# Shaping a minibinder against a CHAP domain

Let's begin with a tryptophan. It sits on a helix of our target, a CHAP domain-containing protein from Bacillota, and offers its broad aromatic ring to a helical minibinder of 78 residues.

Here is the target: FSDMKKQQLNVSGYGDPSYVNHVMRYVGITFRGGTNPNFNNMEAWITKNPYAKSGLYGQCTWFAWGRFYELYGYDPGFTGNGWDCVDELLKAHPDKFERSSSPKAGAVFSAIGHNHVGIVIAVKDNTITVQEGNLDGVTNTFQDAKKDWQTKSYTLDQLRSIYGGVVFANPK

And here is the starting binder: MKSEEELKEAAIELILRIQRRKPFAGLSPEEAERKVRELREVLEEMSLRQLVGYLERIGGDEEAKRLVAEGREFLRRQ

Predicted starting complex, target first:
């Protein structure tokens, strides 16, 4: 389990409601789907994943779809390019997600100029922690795709400088 | 010479021109214009430093290099 899960187990001693709420949201989202992708989850990564059905293993969209399914337990509703995934998620689940220029934990982000998509698993102060696939741009097999992802932290400034225009679908 | 706002607008316009050539070139004209409008809205929320950083990443021609240098000189003087 992640350090964030250990932090939740210790959080009862703090007393700052904003810190407790942040930790509970982070742990809540990762508790359902685990801290990291579980590629043995056949539904998330193979049988229900529309990108897997199209042979797009290792694409950022394949990873974001599978990780969303692990974290939320339902179909996010996106099947398009990375730069469309936030819009498609908002159309599919308007009661559960809302568009934003800044993230909450559990958000999906799209890079409009870079055709990329990823998942925000934590936000604390100025630090946004994301999970994303397709790091090398050439992965197209399931075995290689299992190695071509990362958990990484950015400031919002860094995300914008790397990916350009980014938008978020935040959980309500 | 140029104000922060003039530099930001120049950077945004150059970024959009680059993106029209790639990656938006493969889209239908209607889809490309929708993506340009969408990207512009998000770029307008970015600071000059962020725009210059992104432009340096995607631009490789002399116009881009010149504007990046101009933007960084402006930021250095702040």
């Amino acid at each position: 389990f992640s350090d964030m899960k250990k932090q939740q187990l210790n959080v009862s001693g703090y007393g700052d409601p904003s810190y407790v709420n942040h930790v509970m949201r982070y742990v809540g989202i990762t508790f359902r789907g685990g801290t990291n992708p579980n590629f043995n989850n056949m539904e998330a990564w193979i049988t229900k994943n529309p990108y897997a059905k199209s042979g797009l293993y290792g694409q950022c969209t394949w990873f974001a779809w599978g990780r969303f399914y692990e974290l939320y337990g339902y179909d996010p509703g996106f099947t398009g390019n990375g730069w469309d995934c936030v819009d498609e998620l908002l159309k599919a689940h308007p009661d559960k997600f809302e568009r934003s220029s800044s993230p909450k934990a559990g958000a999906v982000f799209s890079a409009i100029g870079h055709n990329h998509v990823g998942i925000v698993i934590a936000v604390k102060d100025n630090t946004i922690t994301v999970q994303e696939g397709n790091l090398d741009g050439v992965t197209n097999t399931f075995q290689d795709a299992k190695k071509d992802w990362q958990t990484k932290s950015y400031t919002l400034d860094q995300l914008r400088s790397i990916y350009g225009g980014v938008v978020f679908a935040n959980p309500k | 010479m140029k104000s922060e706002e003039e530099l930001k607008e120049a950077a945004i316009e150059l970024i959009l021109r680059i993106q029209r050539r790639k990656p938006f070139a493969g889209l239908s004209p209607e889809e490309a214009e929708r993506k340009v409008r969408e990207l512009r809205e998000v770029l307008e929320e970015m600071s000059l430093r962020q725009l210059v950083g992104y432009l340096e990443r995607i631009g490789g021609d002399e116009e881009a290099k010149r504007l990046v240098a101009e933007g960084r000189e402006f930021l250095r003087r702040q």

That tryptophan is the target's W83, and the binder surrounds it with P23, F24, L27 and K35. Farther along, the binder's second and third helices meet the target's loop at I112 and G113 and its stretch from D157 to G165.

Every structure and binding verdict you will meet is predicted, not measured. Each trial makes one substitution in the best design so far, which we call the baseline.

## Trial 1: R57L

If we introduce R57L, the predicted verdict is a large loss of binding. The binder's R57, on helix 3, rests against the target's I162, and with leucine there the binder has no reliable placement. Leucine might seem a natural partner for isoleucine, so arginine's reach or polar tip probably matters.

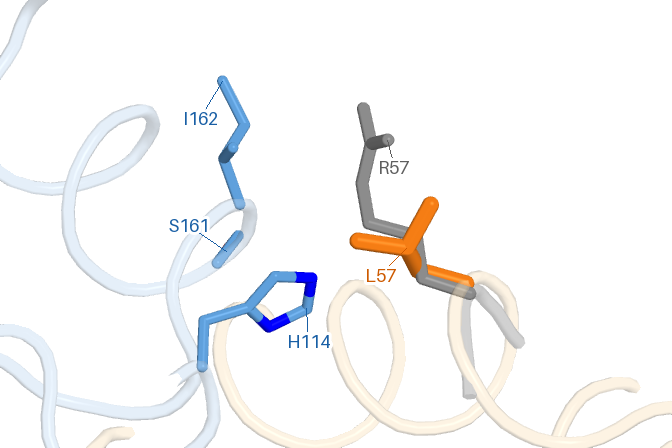
R57L is shown with the old side chain in gray, the new one in orange, and target residues H114, S161 and I162 in blue. Each close-up shows one of several predicted models, with close polar atoms joined by dashes; the discussion ignores those that don't recur across predictions.

## Trial 2: Y54F

Engineered into the baseline, Y54F is predicted to preserve binding. This helix 3 ring still meets the target's Y163 and G164 after losing its hydroxyl, and it adds G113 and S161, while the binder's V42 reaches the target's I112. The extra contacts bring no clear benefit, so we keep tyrosine.

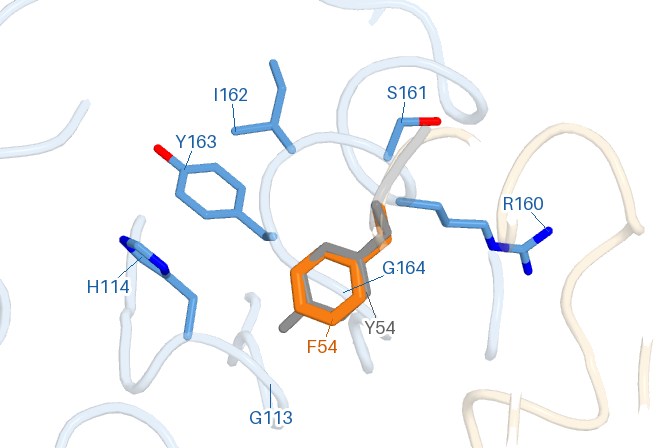
Y54F appears among target residues G113, S161, Y163 and G164.

## Trial 3: F24L

In the modelled complex, the F24L variant binds about as favorably as the baseline. Either loop side chain leans on the target's W83, which suggests an aromatic ring is optional here. The binder's P23 slips off that tryptophan, while its Y54 gains packing and a hydrogen bond with the target's H114. The baseline stands.

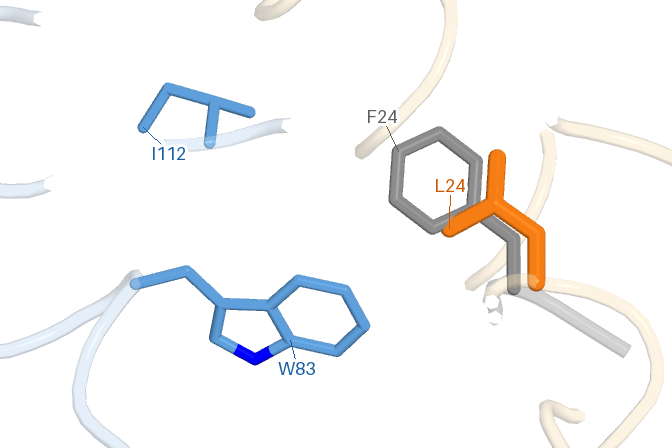
F24L is drawn beside target residues W83 and I112.

## Trial 4: L27F

If we make L27F, the forecast is weaker binding. The binder's L27 also touches the target's W83 from the loop, but the phenylalanine variant cannot be placed with confidence. Perhaps the larger, stiffer ring crowds the cluster. Leucine stays.

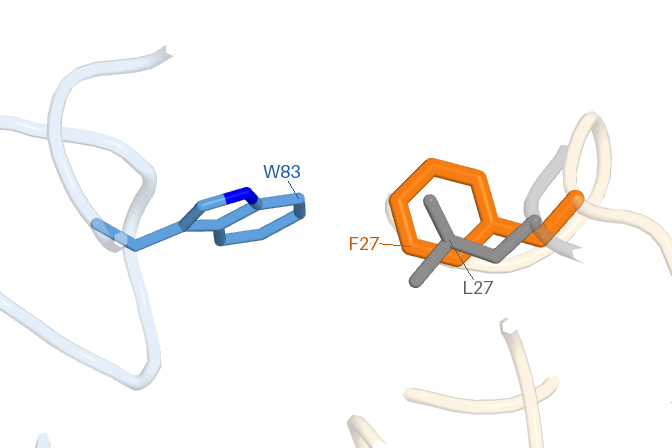
L27F is seen next to the target's W83.

## Trial 5: M46A

Built into the baseline, M46A sharply loosens predicted binding. The binder's M46, in the loop before helix 3, lies against the target's R160 and G164. With alanine, no convincing complex emerges, plausibly because a methyl group cannot fill the space that methionine occupies.

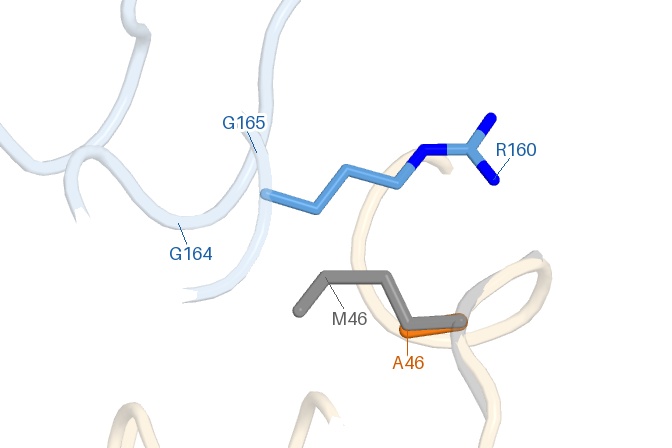
M46A is overlaid on the baseline pose near target residues R160, G164 and G165.

## Trial 6: E45Q

In the computed complex, the E45Q variant binds far less favorably than the baseline. The binder's E45, on helix 2, only grazes the target's S101, yet its neutral counterpart leaves the whole binding arrangement uncertain. The charge may matter, but that faint contact does not explain the result.

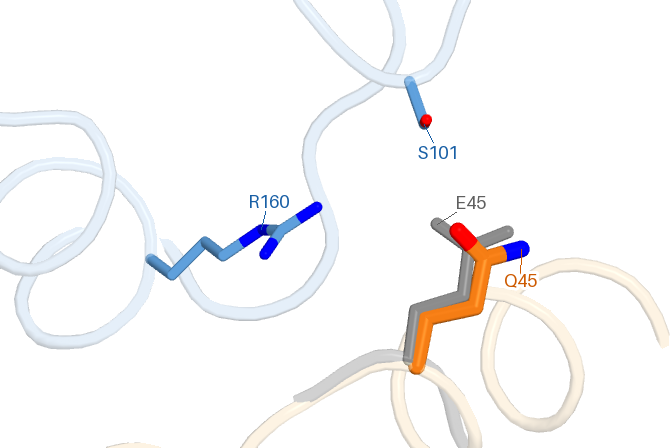
E45Q is overlaid on the baseline pose with target residues S101 and R160.

## Trial 7: K35I

If K35I goes in, we expect severely impaired binding. From helix 2, the binder's K35 lies along the target's W83 and forms a salt bridge with its D84. Isoleucine is shorter, branched and uncharged, and the variant finds no dependable fit. Lysine likely suits this spot by offering both a hydrocarbon stem and a positive tip.

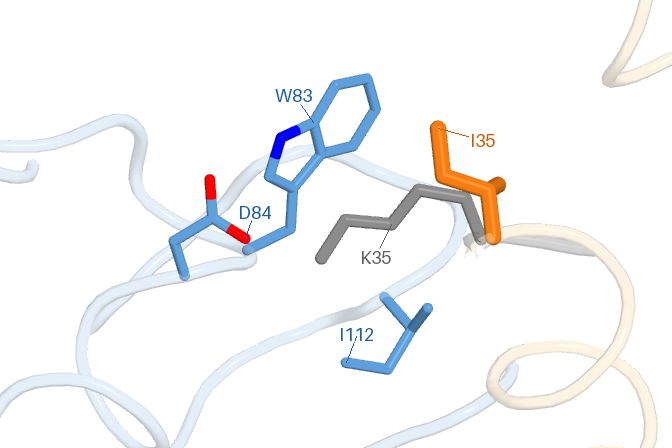
K35I is placed on the baseline pose beside target residues W83, D84 and I112.

## Trial 8: E45I

Engineered into the baseline, E45I greatly weakens modelled binding. Glutamate's light touch on the target's S101 again gives way to an unsettled complex. A polar and a hydrophobic replacement have now both fared badly, which points toward the missing charge, though these contacts cannot confirm it. Our baseline is still the starting design.

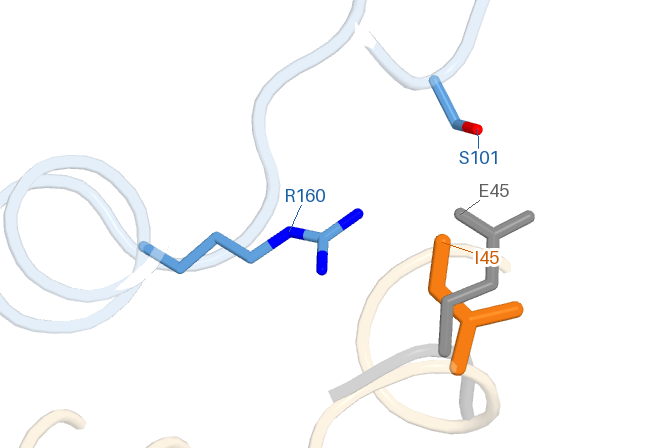
E45I is placed on the baseline pose near target residues S101 and R160.

## Trial 9: Q50E

In the modelled complex, the Q50E variant binds more favorably than the baseline. The binder's Q50, on helix 3, touches the target's D157 and R160 and hydrogen bonds to the aspartate. Glutamate keeps the packing and trades that bond for a salt bridge with R160. The attraction apparently outweighs having a negative charge close to D157, and we carry Q50E forward.

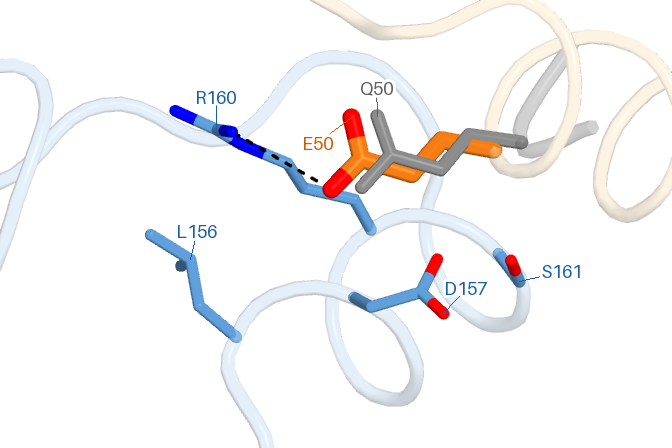
Q50E is shown with target residues L156, D157, R160 and S161.

## Trial 10: E50A

If we now introduce E50A, the predicted verdict is improvement. Alanine still touches the target's D157, shedding both the repulsion there and the salt bridge to its R160. Now look at the neighbors: the binder's E45 takes over that bridge, and its S47 hydrogen bonds to the target's D157, although its Q19 loses packing against the target's G113.

A small, neutral side chain seems to let others make the polar contacts. E50A joins the baseline.

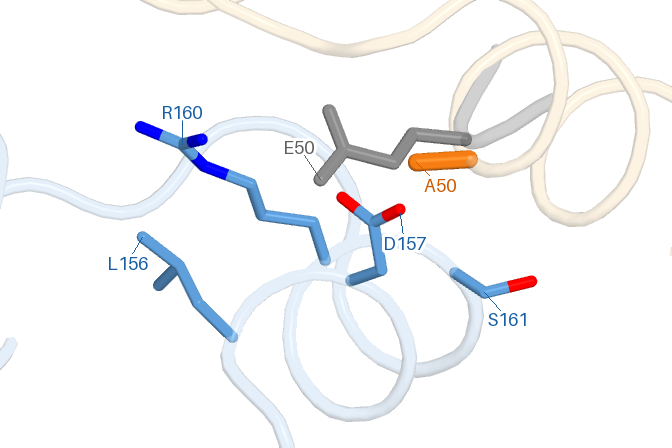
E50A appears with target residues L156, D157, R160 and S161.

## Trial 11: R57E

Built into this baseline, R57E is predicted to loosen binding drastically. By now the binder's R57 both contacts the target's I162 and hydrogen bonds to its backbone. Glutamate yields no trustworthy arrangement. Like leucine, it is shorter than arginine and cannot donate that bond, which may account for both losses.

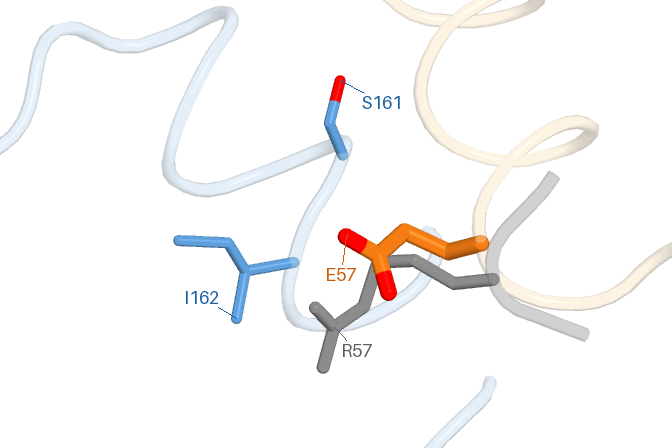
R57E is drawn beside target residues S161 and I162.

## Trial 12: S47E

In the computed complex, the S47E variant binds far less favorably than the baseline. The binder's loop serine hydrogen bonds to the target's D157, whereas glutamate holds no consistent contact with the target. Presumably a longer, negative side chain is a poor replacement for a small donor facing an aspartate. We keep serine.

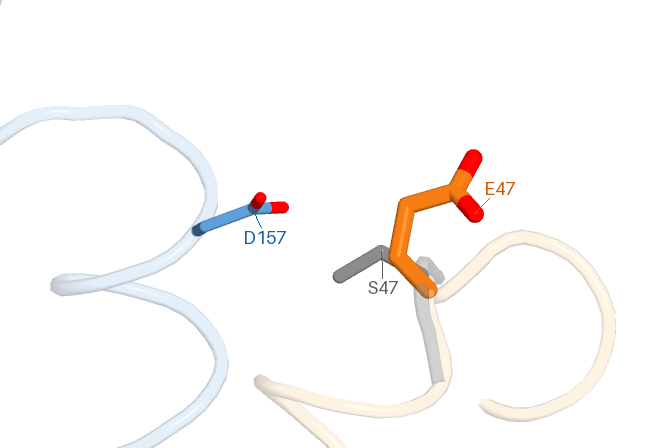
S47E is seen with the target's D157.

## Trial 13: Y54F

If we introduce Y54F on the present baseline, the forecast is stronger binding. Tyrosine meets the target's S161, Y163 and G164, and phenylalanine keeps these and adds G113. The binder's F54 and A50 also each gain a backbone hydrogen bond with the target's S161.

Remember that this substitution makes no clear difference in trial 2. The two backgrounds differ only at binder position 50, so alanine may allow helix 3 to settle in a way that glutamine does not. We carry Y54F forward.

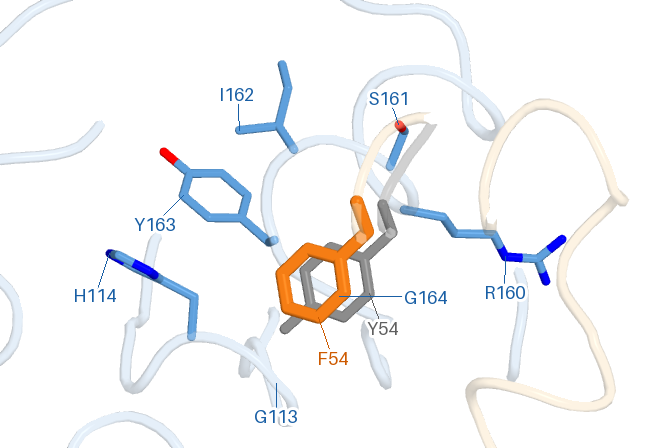
Y54F is shown among target residues G113, S161, Y163 and G164.

## Trial 14: K35I

Engineered into the updated baseline, K35I greatly weakens predicted binding. Here the lysine hydrogen bonds to the backbone of the target's W83, besides lying against that residue and pairing with its D84. Isoleucine again leaves the binder's placement in doubt, so the gains around helix 3 do not appear to make this lysine dispensable.

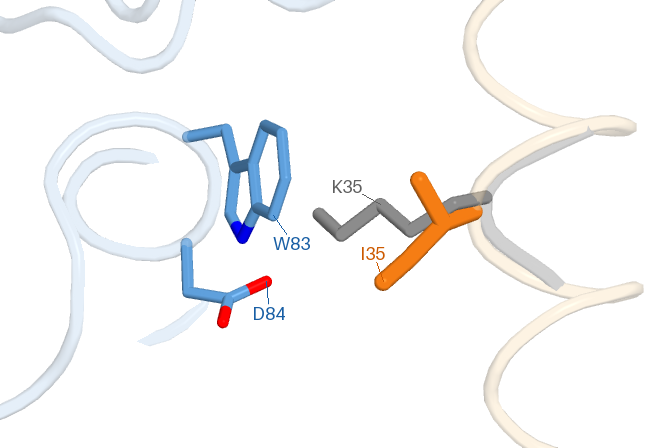
K35I is overlaid on the baseline pose with target residues W83 and D84.

## Trial 15: M46F

In the modelled complex, the M46F variant binds much less favorably than the baseline. Methionine rests on the target's R160, while phenylalanine gives no well-defined complex. Since alanine also fares badly, the position probably needs methionine's combination of length and flexibility.

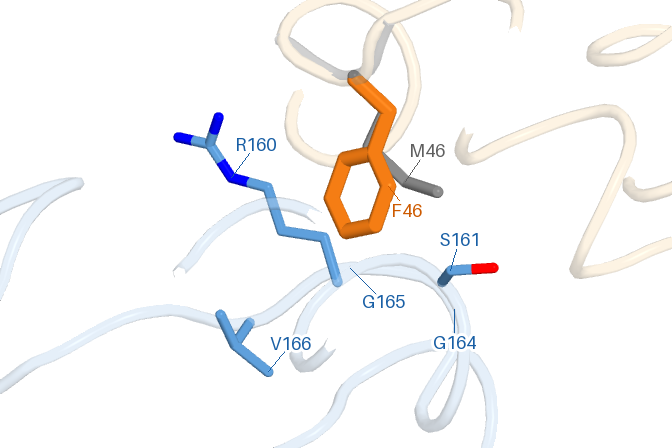
M46F is placed on the baseline pose near target residues R160, G164 and G165.

## Trial 16: P23F

If we make P23F, the predicted verdict is essentially no change. The binder's loop proline touches the target's W83, and phenylalanine extends that contact to the target's G113 and H114. Touching more of the target need not improve a design, and proline stays.

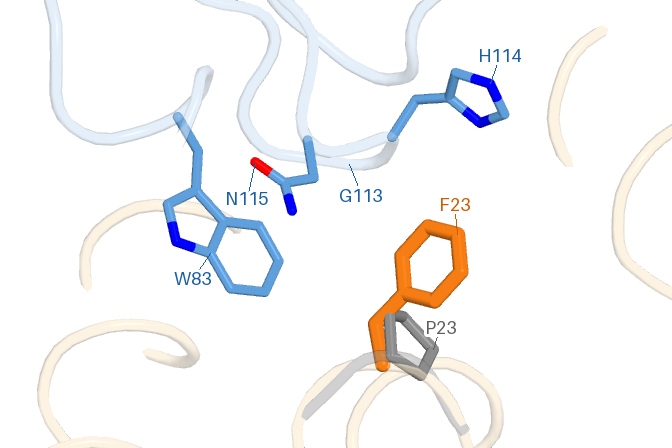
P23F appears beside target residues W83, G113, H114 and N115.

## What this target wants

The best design carries Q50A+Y54F relative to the start. It is predicted to bind far better, with a confidently modelled interface.

Here is its sequence: MKSEEELKEAAIELILRIQRRKPFAGLSPEEAERKVRELREVLEEMSLRALVGFLERIGGDEEAKRLVAEGREFLRRQ

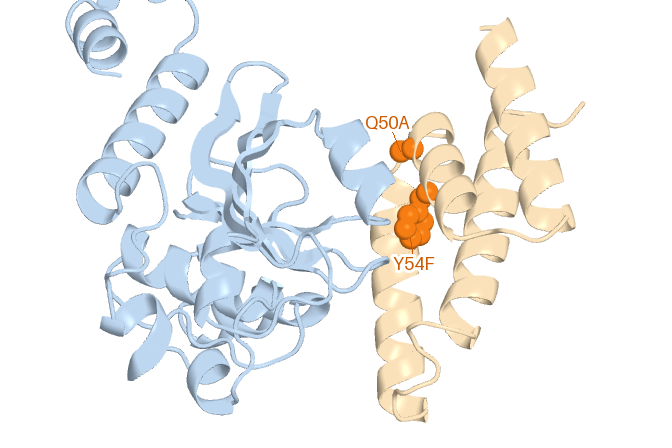
The whole final complex shows the target in pale blue and the binder in pale orange, with the side chains of Q50A+Y54F as orange spheres.

So let's return to our tryptophan. Around the target's W83, the predictions favor a hydrophobic binder loop, with proline or phenylalanine at 23, phenylalanine or leucine at 24, and leucine in preference to phenylalanine at 27. They strongly favor lysine at binder position 35, where it also reaches the target's D84. In the middle of the site, the binder's Q19 bonds to the backbone of the target's G113, and its L39 and V42 cover the target's I112, though no trial tests those positions.

Along the target's stretch from D157 to G165, the predictions favor a binder with glutamate at 45 and flexible methionine at 46, both facing the target's R160, and serine at 47 facing its D157. On helix 3, they favor small alanine at 50 together with phenylalanine at 54, and arginine at 57 reaching the backbone of the target's I162.

What they disfavor in the binder is removing the charge at 35, 45 or 57, placing an acid at 47 or 57, and swapping M46 for something tiny or aromatic. And because a substitution's predicted value can depend on its neighbors, a neutral one deserves another look once those neighbors change.